The target is a macrophage migration inhibitory factor-like protein from an acorn worm (Enteropneusta). The site, approached here by a 123-residue nanobody, consists of helical surface and an adjoining loop.

Target sequence: MPVLTIFTNVSRDKIPSDSITTLTKLLVDLLQKDQKYISIHIRPDEMMGFNGTTDSCAHVTLVCIGKIGLEENKVYSKAIMEWLNTRLGIDATRMYISFISPERENIGYNYTTFAK

Starting nanobody: EVQLVESGGGVVQPGGSLRLSCAASGFSISDYNMYWYRQAAGIERELIASIIIEDFTLYVDSVKGRFTISRDNSENTMYLQMNSLRAEDTGLYYCAARPRGSTGPLTEENYYWGQGTLVTVSS

The predicted pose of the binder on its target:
């Protein structure tokens, strides 16, 4: 059930048209989760700042049941920040990524939860 | 023809070390995500280590700090260095490959597989 949410002040017209596809591929590679459970949300044109300036920046959340941990998150940070840097031109020192691993019972899907 | 061939398995005492190799042919491993799986008797294969994208490495908890995955693109070969081996590490070790950026189902038929190399950890 990975959910990736990207808030950025980068304008919508600078978001590559294939961003959903390329981010989905990246998450399949990183998380080894089937793409049918991957949800991507990009919010461009946000009023945002970092270090008190409005230069390009991003606020990211990755929600995934499992696969979250210190060593794993270092890998995810590098890969996701590289995508944001190369595709959107955002400097890596102007991004935060929050990693969240919810309990299976707290995620609803297909009229039920991921808890058995 | 795509092939993955594992080698380096054997019998080792607890606390010992082994280095597994996975030689690939028919494709460049630099274009693929590469994996080590293991299968103990009577259970399904389990993923234990991955080397993906531009050489990011990921491990399951049971092998963290003991196993190291690596690859040498010039030799088209992936490795698994296994240290501090335990009895529960006994099993058949497979290498597997999947093209980077593929989005099809994550079922076994969508990976290339080697034949496996046997690792036995016993005193």
């Amino acid at each position: 059930m990975p959910v990736l949410t990207i808030f950025t002040n980068v304008s919508r017209d600078k978001i590559p048209s294939d961003s959903i596809t390329t981010l989905t591929k990246l998450l399949v590679d990183l998380l080894q989760k089937d793409q049918k459970y991957i949800s991507i949300h990009i919010r461009p044109d946000e009023m945002m700042g970092f270090n008190g300036t409005t230069d390009s920046c991003a606020h990211v959340t990755l929600v995934c049941i499992g696969k979250i941990g210190l060593e794993e998150n270092k890998v995810y940070s590098k890969a996701i920040m590289e995508w944001l840097n190369t595709r959107l031109g955002i400097d890596a020192t102007r991004m935060y990524i929050s990693f969240i691993s919810p309990e299976r019972e707290n995620i609803g899907y297909n009229y039920t939860t991921f808890a058995k | 023809e795509v092939q993955l061939v594992e080698s380096g398995g054997g019998v080792v005492q607890p606390g010992g070390s082994l280095r597994l190799s996975c030689a690939a042919s028919g494709f460049s491993i630099s274009d693929y995500n590469m994996y080590w799986y293991r299968q103990a008797a009577g259970i399904e294969r389990e993923l234990i280590a991955s080397i993906i994208i531009e050489d990011f490495t990921l491990y399951v908890d049971s092998v963290k700090g003991r196993f190291t995955i690596s690859r040498d693109n010039s030799e088209n070969t992936m490795y698994l260095q296994m240290n501090s081996l335990r009895a529960e590490d006994t099993g058949l070790y497979y290498c597997a490959a999947r093209p980077r950026g593929s989005t099809g189902p994550l079922t076994e038929e969508n990976y290339y597989w080697g034949q496996g190399t046997l690792v036995t950890v016993s005193s």

Numbering is sequential along each chain and follows no antibody scheme. On the target, the site takes in a helical stretch from Lys25 to Leu30, the loop from Gln32 to Asp34, neighbouring Gln35, and another helical stretch from Glu71 to Ala79.

Nothing here is measured in a lab: structures and outcomes alike are computed predictions. Each mutant is made from and compared with the reference, meaning the best design so far.

Problem. True or false: F56Y, in CDR2, weakens predicted binding.

Solution. False, predicted binding strengthens, and this mutant becomes the reference. Like the phenylalanine before it, Tyr56 lies against the target's Val75, Lys78 and Ala79. Keeping the ring while adding a hydroxyl may suit this partly polar surface, although no new contact accounts for the gain.

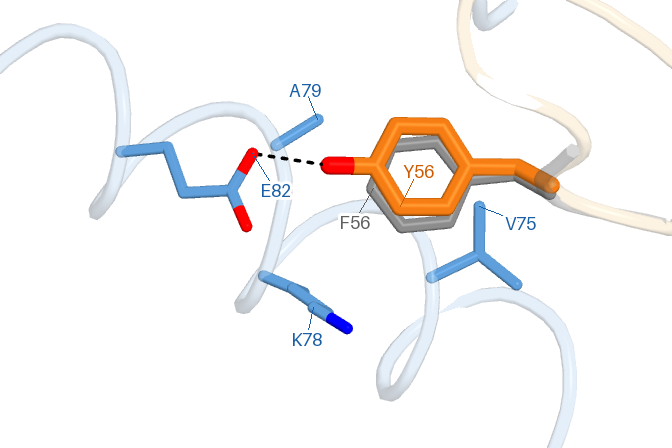
F56Y beside target Val75, Lys78, Ala79 and Glu82, with the old side chain gray, the new one orange and target residues blue. In every panel, a dashed line is a polar contact in that particular model; the text follows the consensus of the predictions, so the two can differ.

Problem. Would you expect R98I+R100Y, both in CDR3, to destabilise the complex?

Solution. Yes, it is predicted to be far less stable. The binder's Arg98 only grazes target Val28, as Arg100 does Asp29, yet the mutant cannot be placed reliably on the target. The edits may disturb the shape of CDR3, but their effects cannot be separated.

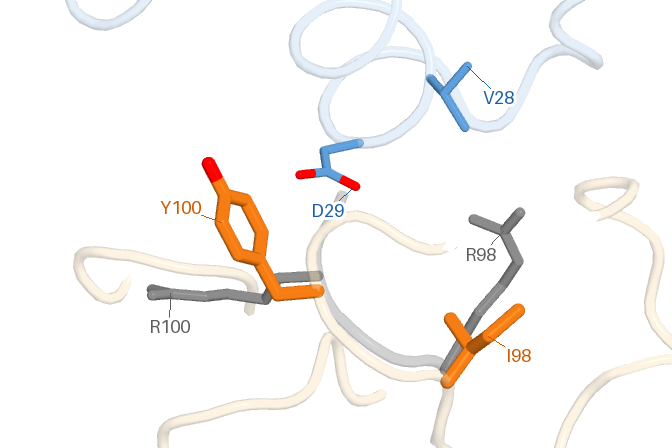
R98I+R100Y overlaid on the reference pose, with target Val28 and Asp29.

Problem. I need a binder at least as good as the reference. Does I52W, in CDR2, clear that bar?

Solution. No, it is predicted to fall far short. Ile52 makes a hydrophobic contact with target Leu30, whereas tryptophan leaves the binding arrangement uncertain. Its large double ring probably does not fit the available space.

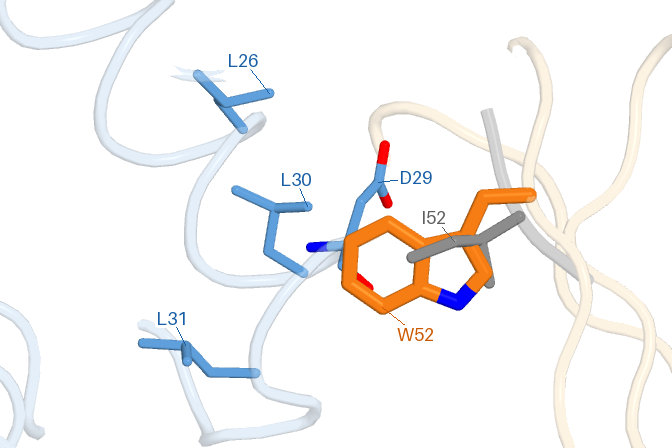
I52W overlaid on the reference pose, with target Leu26, Asp29, Leu30 and Leu31.

Problem. True or false: I53T+G101E, in CDR2 and CDR3 respectively, makes a weaker binder in the prediction.

Solution. True, predicted binding is much weaker. In the reference, Ile53 rests on target Asp29 and Leu30, and the backbone of Gly101 hydrogen-bonds to that same aspartate. The mutant gives no dependable complex. Threonine offers less hydrophobic surface and glutamate brings negative charge near Asp29, so either edit could be responsible.

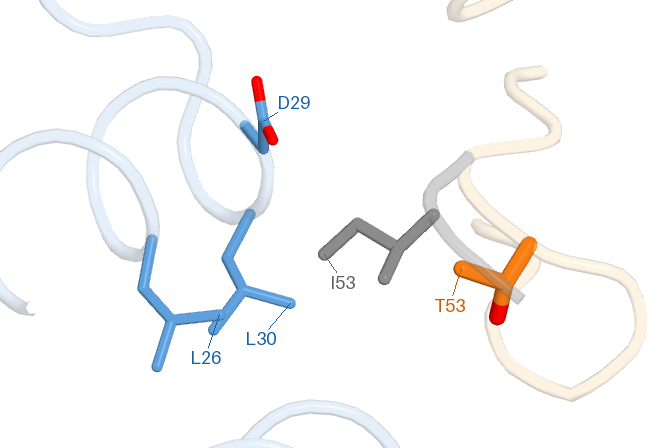
I53T overlaid on the reference pose, with target Leu26, Asp29 and Leu30.

Problem. Would you expect G101D, alone in CDR3, to destabilise the complex?

Solution. Yes, the prediction is a large loss of stability. Gly101 holds its backbone close enough to hydrogen-bond with target Asp29, and with aspartate there the nanobody finds no clear placement. Charge repulsion, crowding and the loss of glycine's backbone freedom are all plausible causes.

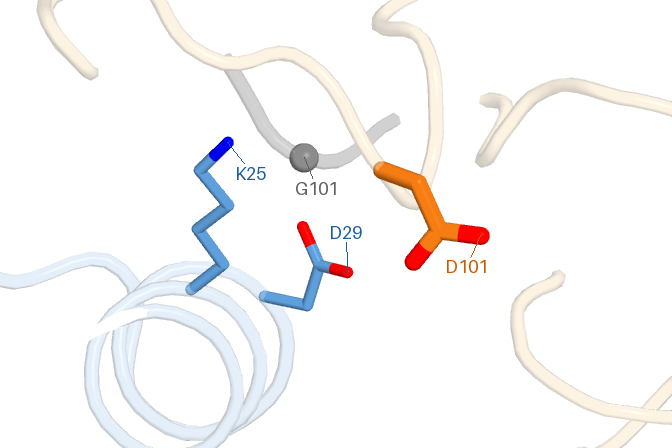
G101D with target Lys25 and Asp29.

Problem. Is the L58N mutant, edited in CDR2, at least as good as the reference?

Solution. No, its computed binding is far poorer. Leu58 sits against target Glu72 and Val75, while the asparagine mutant has no trustworthy bound structure. A short polar amide is probably a poor cover for valine and the carbon stem of glutamate.

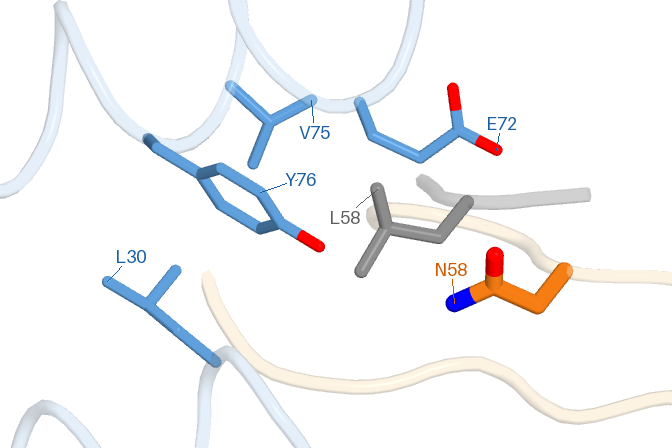
L58N with target Leu30, Glu72, Val75 and Tyr76.

Problem. True or false: L58Y, at the same position, lowers predicted affinity.

Solution. True, predicted affinity drops sharply. Leucine's fit against target Glu72 and Val75 gives way to an uncertain arrangement. Since both a small amide and a large aromatic ring fail, the position seems to need leucine's size and shape as well as its hydrophobicity.

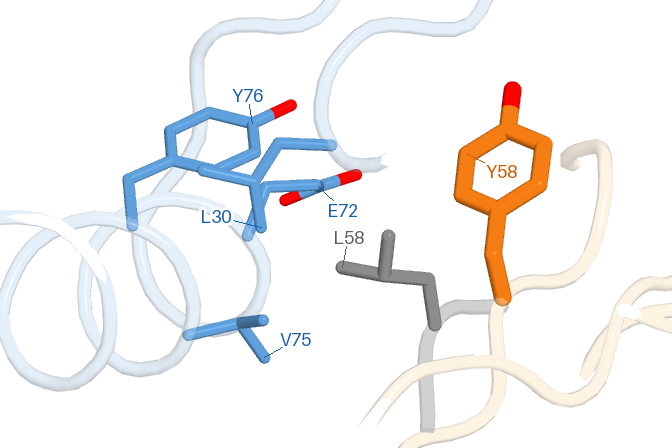
L58Y with target Leu30, Glu72, Val75 and Tyr76.

Problem. Would you expect Y56R+G104L, in CDR2 and CDR3 respectively, to destabilise the complex?

Solution. Yes, severe destabilisation is predicted. Tyr56 covers target Val75, Lys78 and Ala79, while Gly104 makes no consistent contact. The mutant cannot be positioned with confidence. Trading a flat ring for a flexible, positive side chain near Lys78 is a reasonable suspect, but this pair does not isolate it.

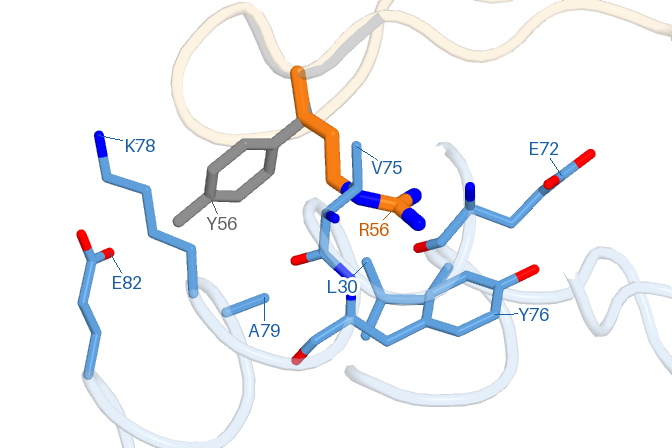
Y56R overlaid on the reference pose, with target residues including Val75, Lys78 and Ala79.

Problem. I need to match or beat the reference. Does L106P, in CDR3, manage that?

Solution. No, the prediction puts it far behind. Leu106 lies along the target loop at Gln32, Lys33 and Asp34, whereas proline only brushes Gln32. The binder's Pro105 picks up a contact with Asp34, apparently too little to make up for the lost packing or the stiffer backbone.

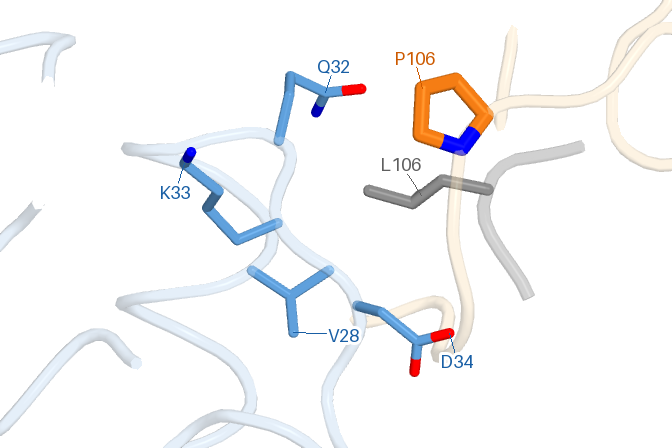
L106P with target Val28, Gln32, Lys33 and Asp34.

Problem. True or false: R100I, in CDR3, weakens modelled binding.

Solution. False, modelled binding is stronger, and the reference now carries F56Y+R100I. Arginine and isoleucine both make only glancing contact with target Asp29, so the contacts do not explain the gain. Isoleucine, which branches next to the backbone, may help hold CDR3 in a useful shape.

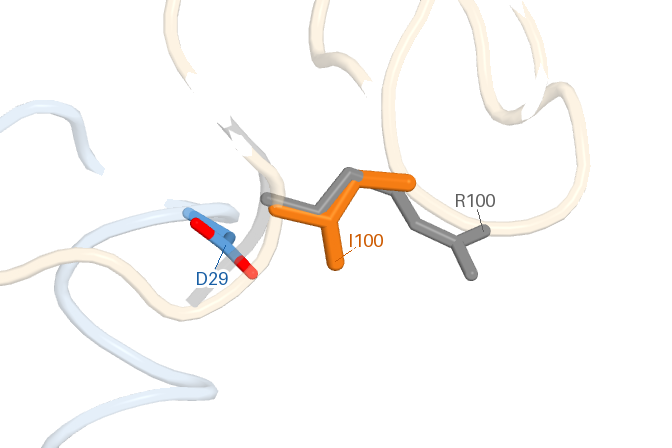
R100I with target Asp29.

Problem. Would you expect G101N, in CDR3, to make the complex less stable?

Solution. Yes, much less stable in the prediction. Glycine's backbone hydrogen-bonds to target Asp29, but asparagine yields no well-defined complex. Because asparagine is neutral, repulsion alone cannot explain the losses at this position. Lack of room or a need for glycine's backbone angles fits better.

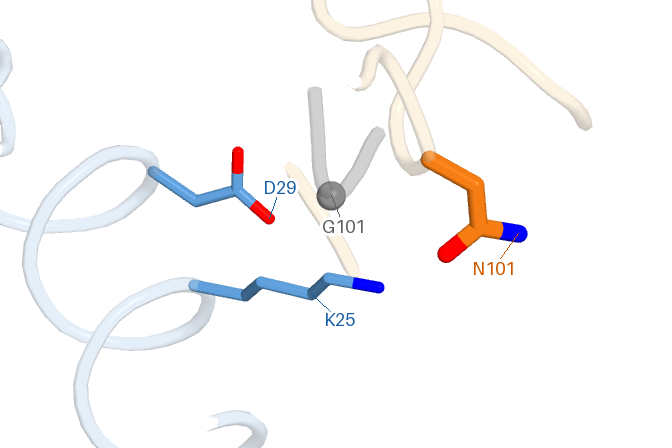
G101N overlaid on the reference pose, with target Lys25 and Asp29.

Problem. Does Y35K, in CDR1, give a binder at least as good as the reference?

Solution. No, it is predicted to miss by a wide margin. Tyr35 leans against target Gln32, and the lysine mutant has no reliable placement. A thin, charged chain probably cannot replace the broad surface that the ring offers the glutamine.

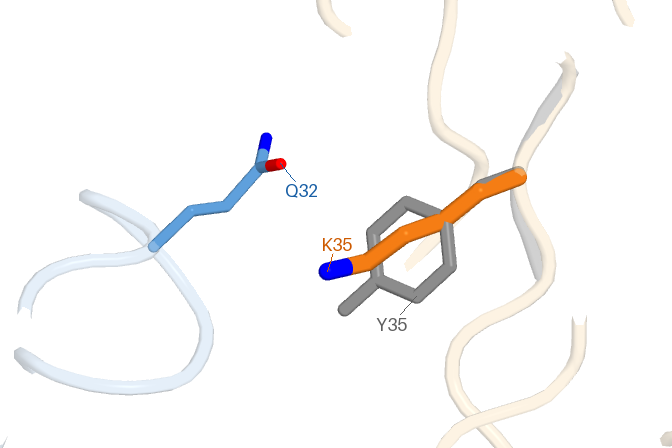
Y35K with target Gln32.

Problem. True or false: I53L+E54L, both in CDR2, reduces predicted binding strength.

Solution. True, the mutant is predicted to bind more weakly. Leu53 keeps isoleucine's contacts with target Asp29 and Leu30, and position 54 has no lasting contact before or after. The contacts therefore leave the decline unexplained. Altered branching at 53 or an exposed hydrophobic group at 54 could each contribute.

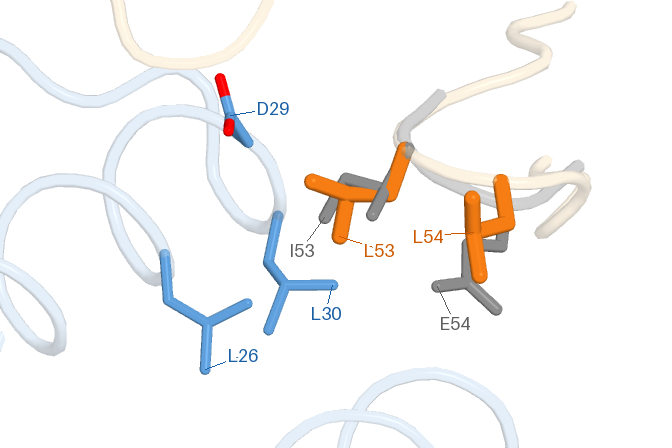
I53L+E54L with target Leu26, Asp29 and Leu30.

Problem. Would you expect I100L, in CDR3, to destabilise the complex?

Solution. Yes, and the predicted loss is large. Leucine skims target Asp29 just as isoleucine does, so the contacts offer no reason. The two are isomers of similar hydrophobicity, which suggests that side-chain shape matters here, perhaps through its effect on the binder's own loop.

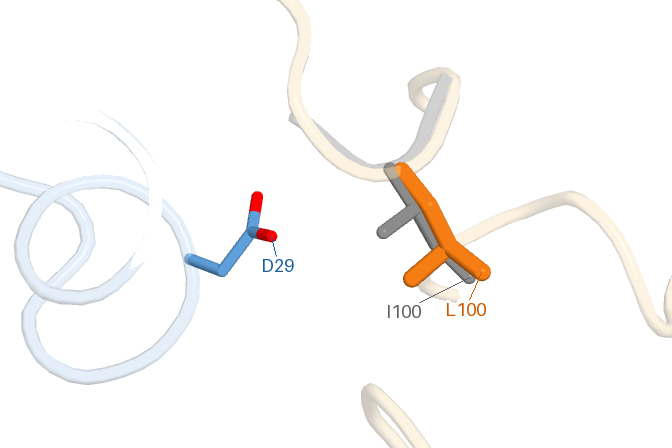
I100L with target Asp29.

Problem. L58Y, in CDR2, is now made in the reference that includes R100I. Does it match or beat that reference?

Solution. No, it again falls far short in the prediction. Here Leu58 touches target Tyr76 as well as Glu72 and Val75, and the mutant once more lacks a convincing bound structure. The CDR3 edit apparently does nothing to make room for a ring at 58.

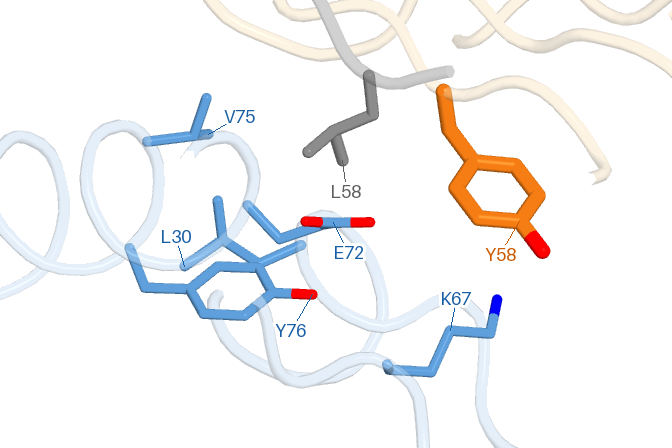
L58Y with target Leu30, Lys67, Glu72, Val75 and Tyr76.

Problem. True or false: G104L+L106Q, both in CDR3, weakens predicted binding.

Solution. False, predicted binding improves, and both edits join the reference. Gln106 retains leucine's packing along target Gln32, Lys33 and Asp34 and adds a backbone hydrogen bond with Asp34. Position 104 has no regular target partner as either glycine or leucine. A long polar side chain plausibly suits this polar loop, but neither edit is tested alone, so the gain belongs to the pair.

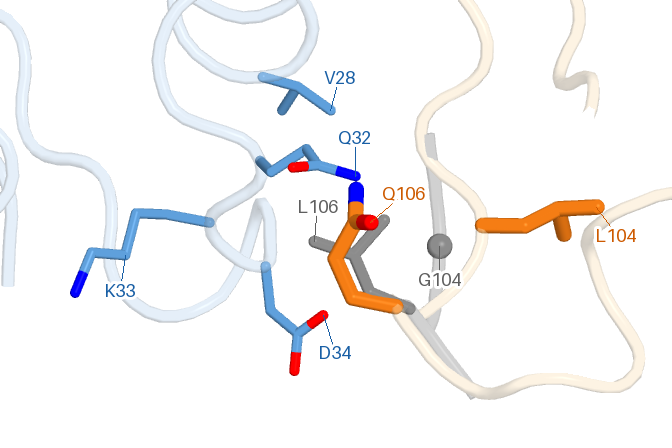
G104L+L106Q with target Val28, Gln32, Lys33 and Asp34.

Problem. Would you expect G101Q, in CDR3, to destabilise the complex?

Solution. Yes, computed stability falls steeply. Where glycine gives a backbone hydrogen bond to target Asp29, glutamine leaves the nanobody's position unresolved. Short or long, charged or neutral, the side chains tried here all accompany large losses, pointing to a need for glycine itself.

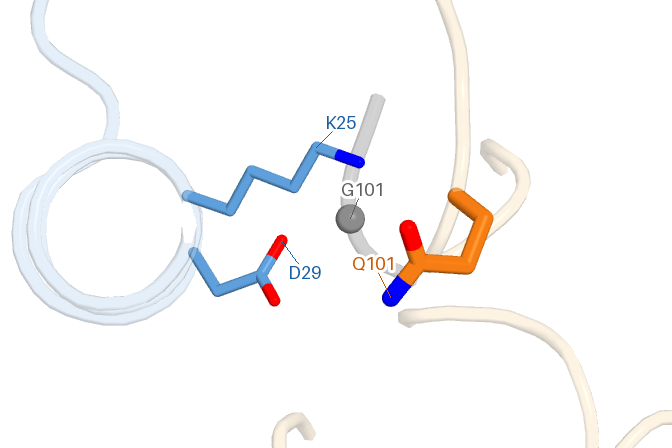
G101Q overlaid on the reference pose, with target Lys25 and Asp29.

Problem. I need a binder no worse than the reference. Does I100H, in CDR3, qualify?

Solution. No, it is predicted to fall short. Histidine keeps isoleucine's marginal contact with target Asp29, but elsewhere the binder's Ile53 loses its packing against target Leu30. This suggests that position 100 can influence how other parts of the nanobody sit.

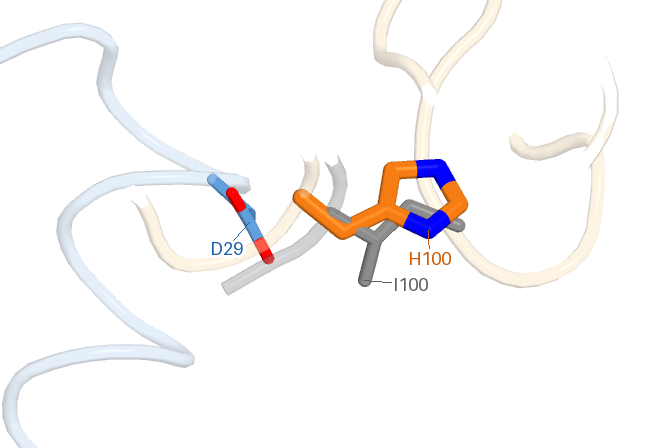
I100H with target Asp29.

The best design overall carries F56Y+R100I+G104L+L106Q. It is predicted to bind far better than the starting nanobody, and its interface is modelled with confidence.

Final sequence: EVQLVESGGGVVQPGGSLRLSCAASGFSISDYNMYWYRQAAGIERELIASIIIEDYTLYVDSVKGRFTISRDNSENTMYLQMNSLRAEDTGLYYCAARPIGSTLPQTEENYYWGQGTLVTVSS

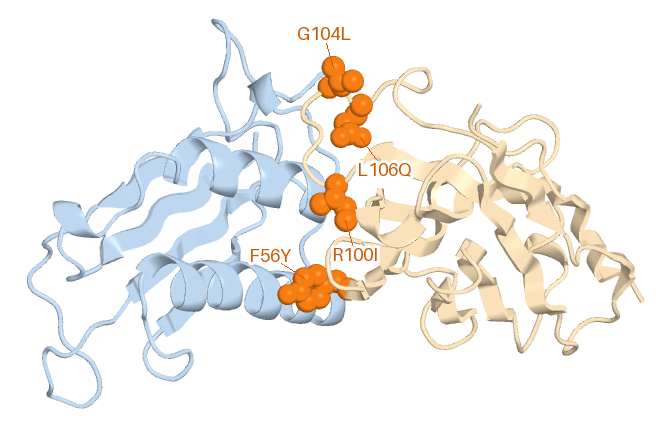
The whole final complex, with the target pale blue, the binder pale orange and the side chains that differ from the start as orange spheres.

The predictions favor a binder that covers the target's helices with closely fitting CDR2 side chains. Ile52 and Ile53 meet target Leu30, Leu58 meets Glu72 and Val75, and an aromatic ring at 56, preferably tyrosine, spans Val75, Lys78 and Ala79. Framework Lys64 adds a salt bridge to target Glu72. The binder's Asp61 places a like charge near that glutamate, but neither framework position is tested.

Polar contacts carry much of the rest. Target Asp29 hydrogen-bonds with the binder's Asn33 and Gly101 backbone. Target Gln32 rests against the binder's Tyr35 and hydrogen-bonds with its Tyr37 and Tyr111, while binder Thr103 touches target Gln35. Binder position 106 favors a side chain long enough to follow the target loop, with glutamine doing best in company with Leu104. Position 100 favors isoleucine despite hardly reaching the target.

The predictions argue against replacing the binder's Gly101, putting bulky rings at 52 or 58, or introducing asparagine at 58, lysine at 35 or proline at 106. They also caution against assuming that similar residues are interchangeable, since even leucine for isoleucine at 100 carries a large predicted cost.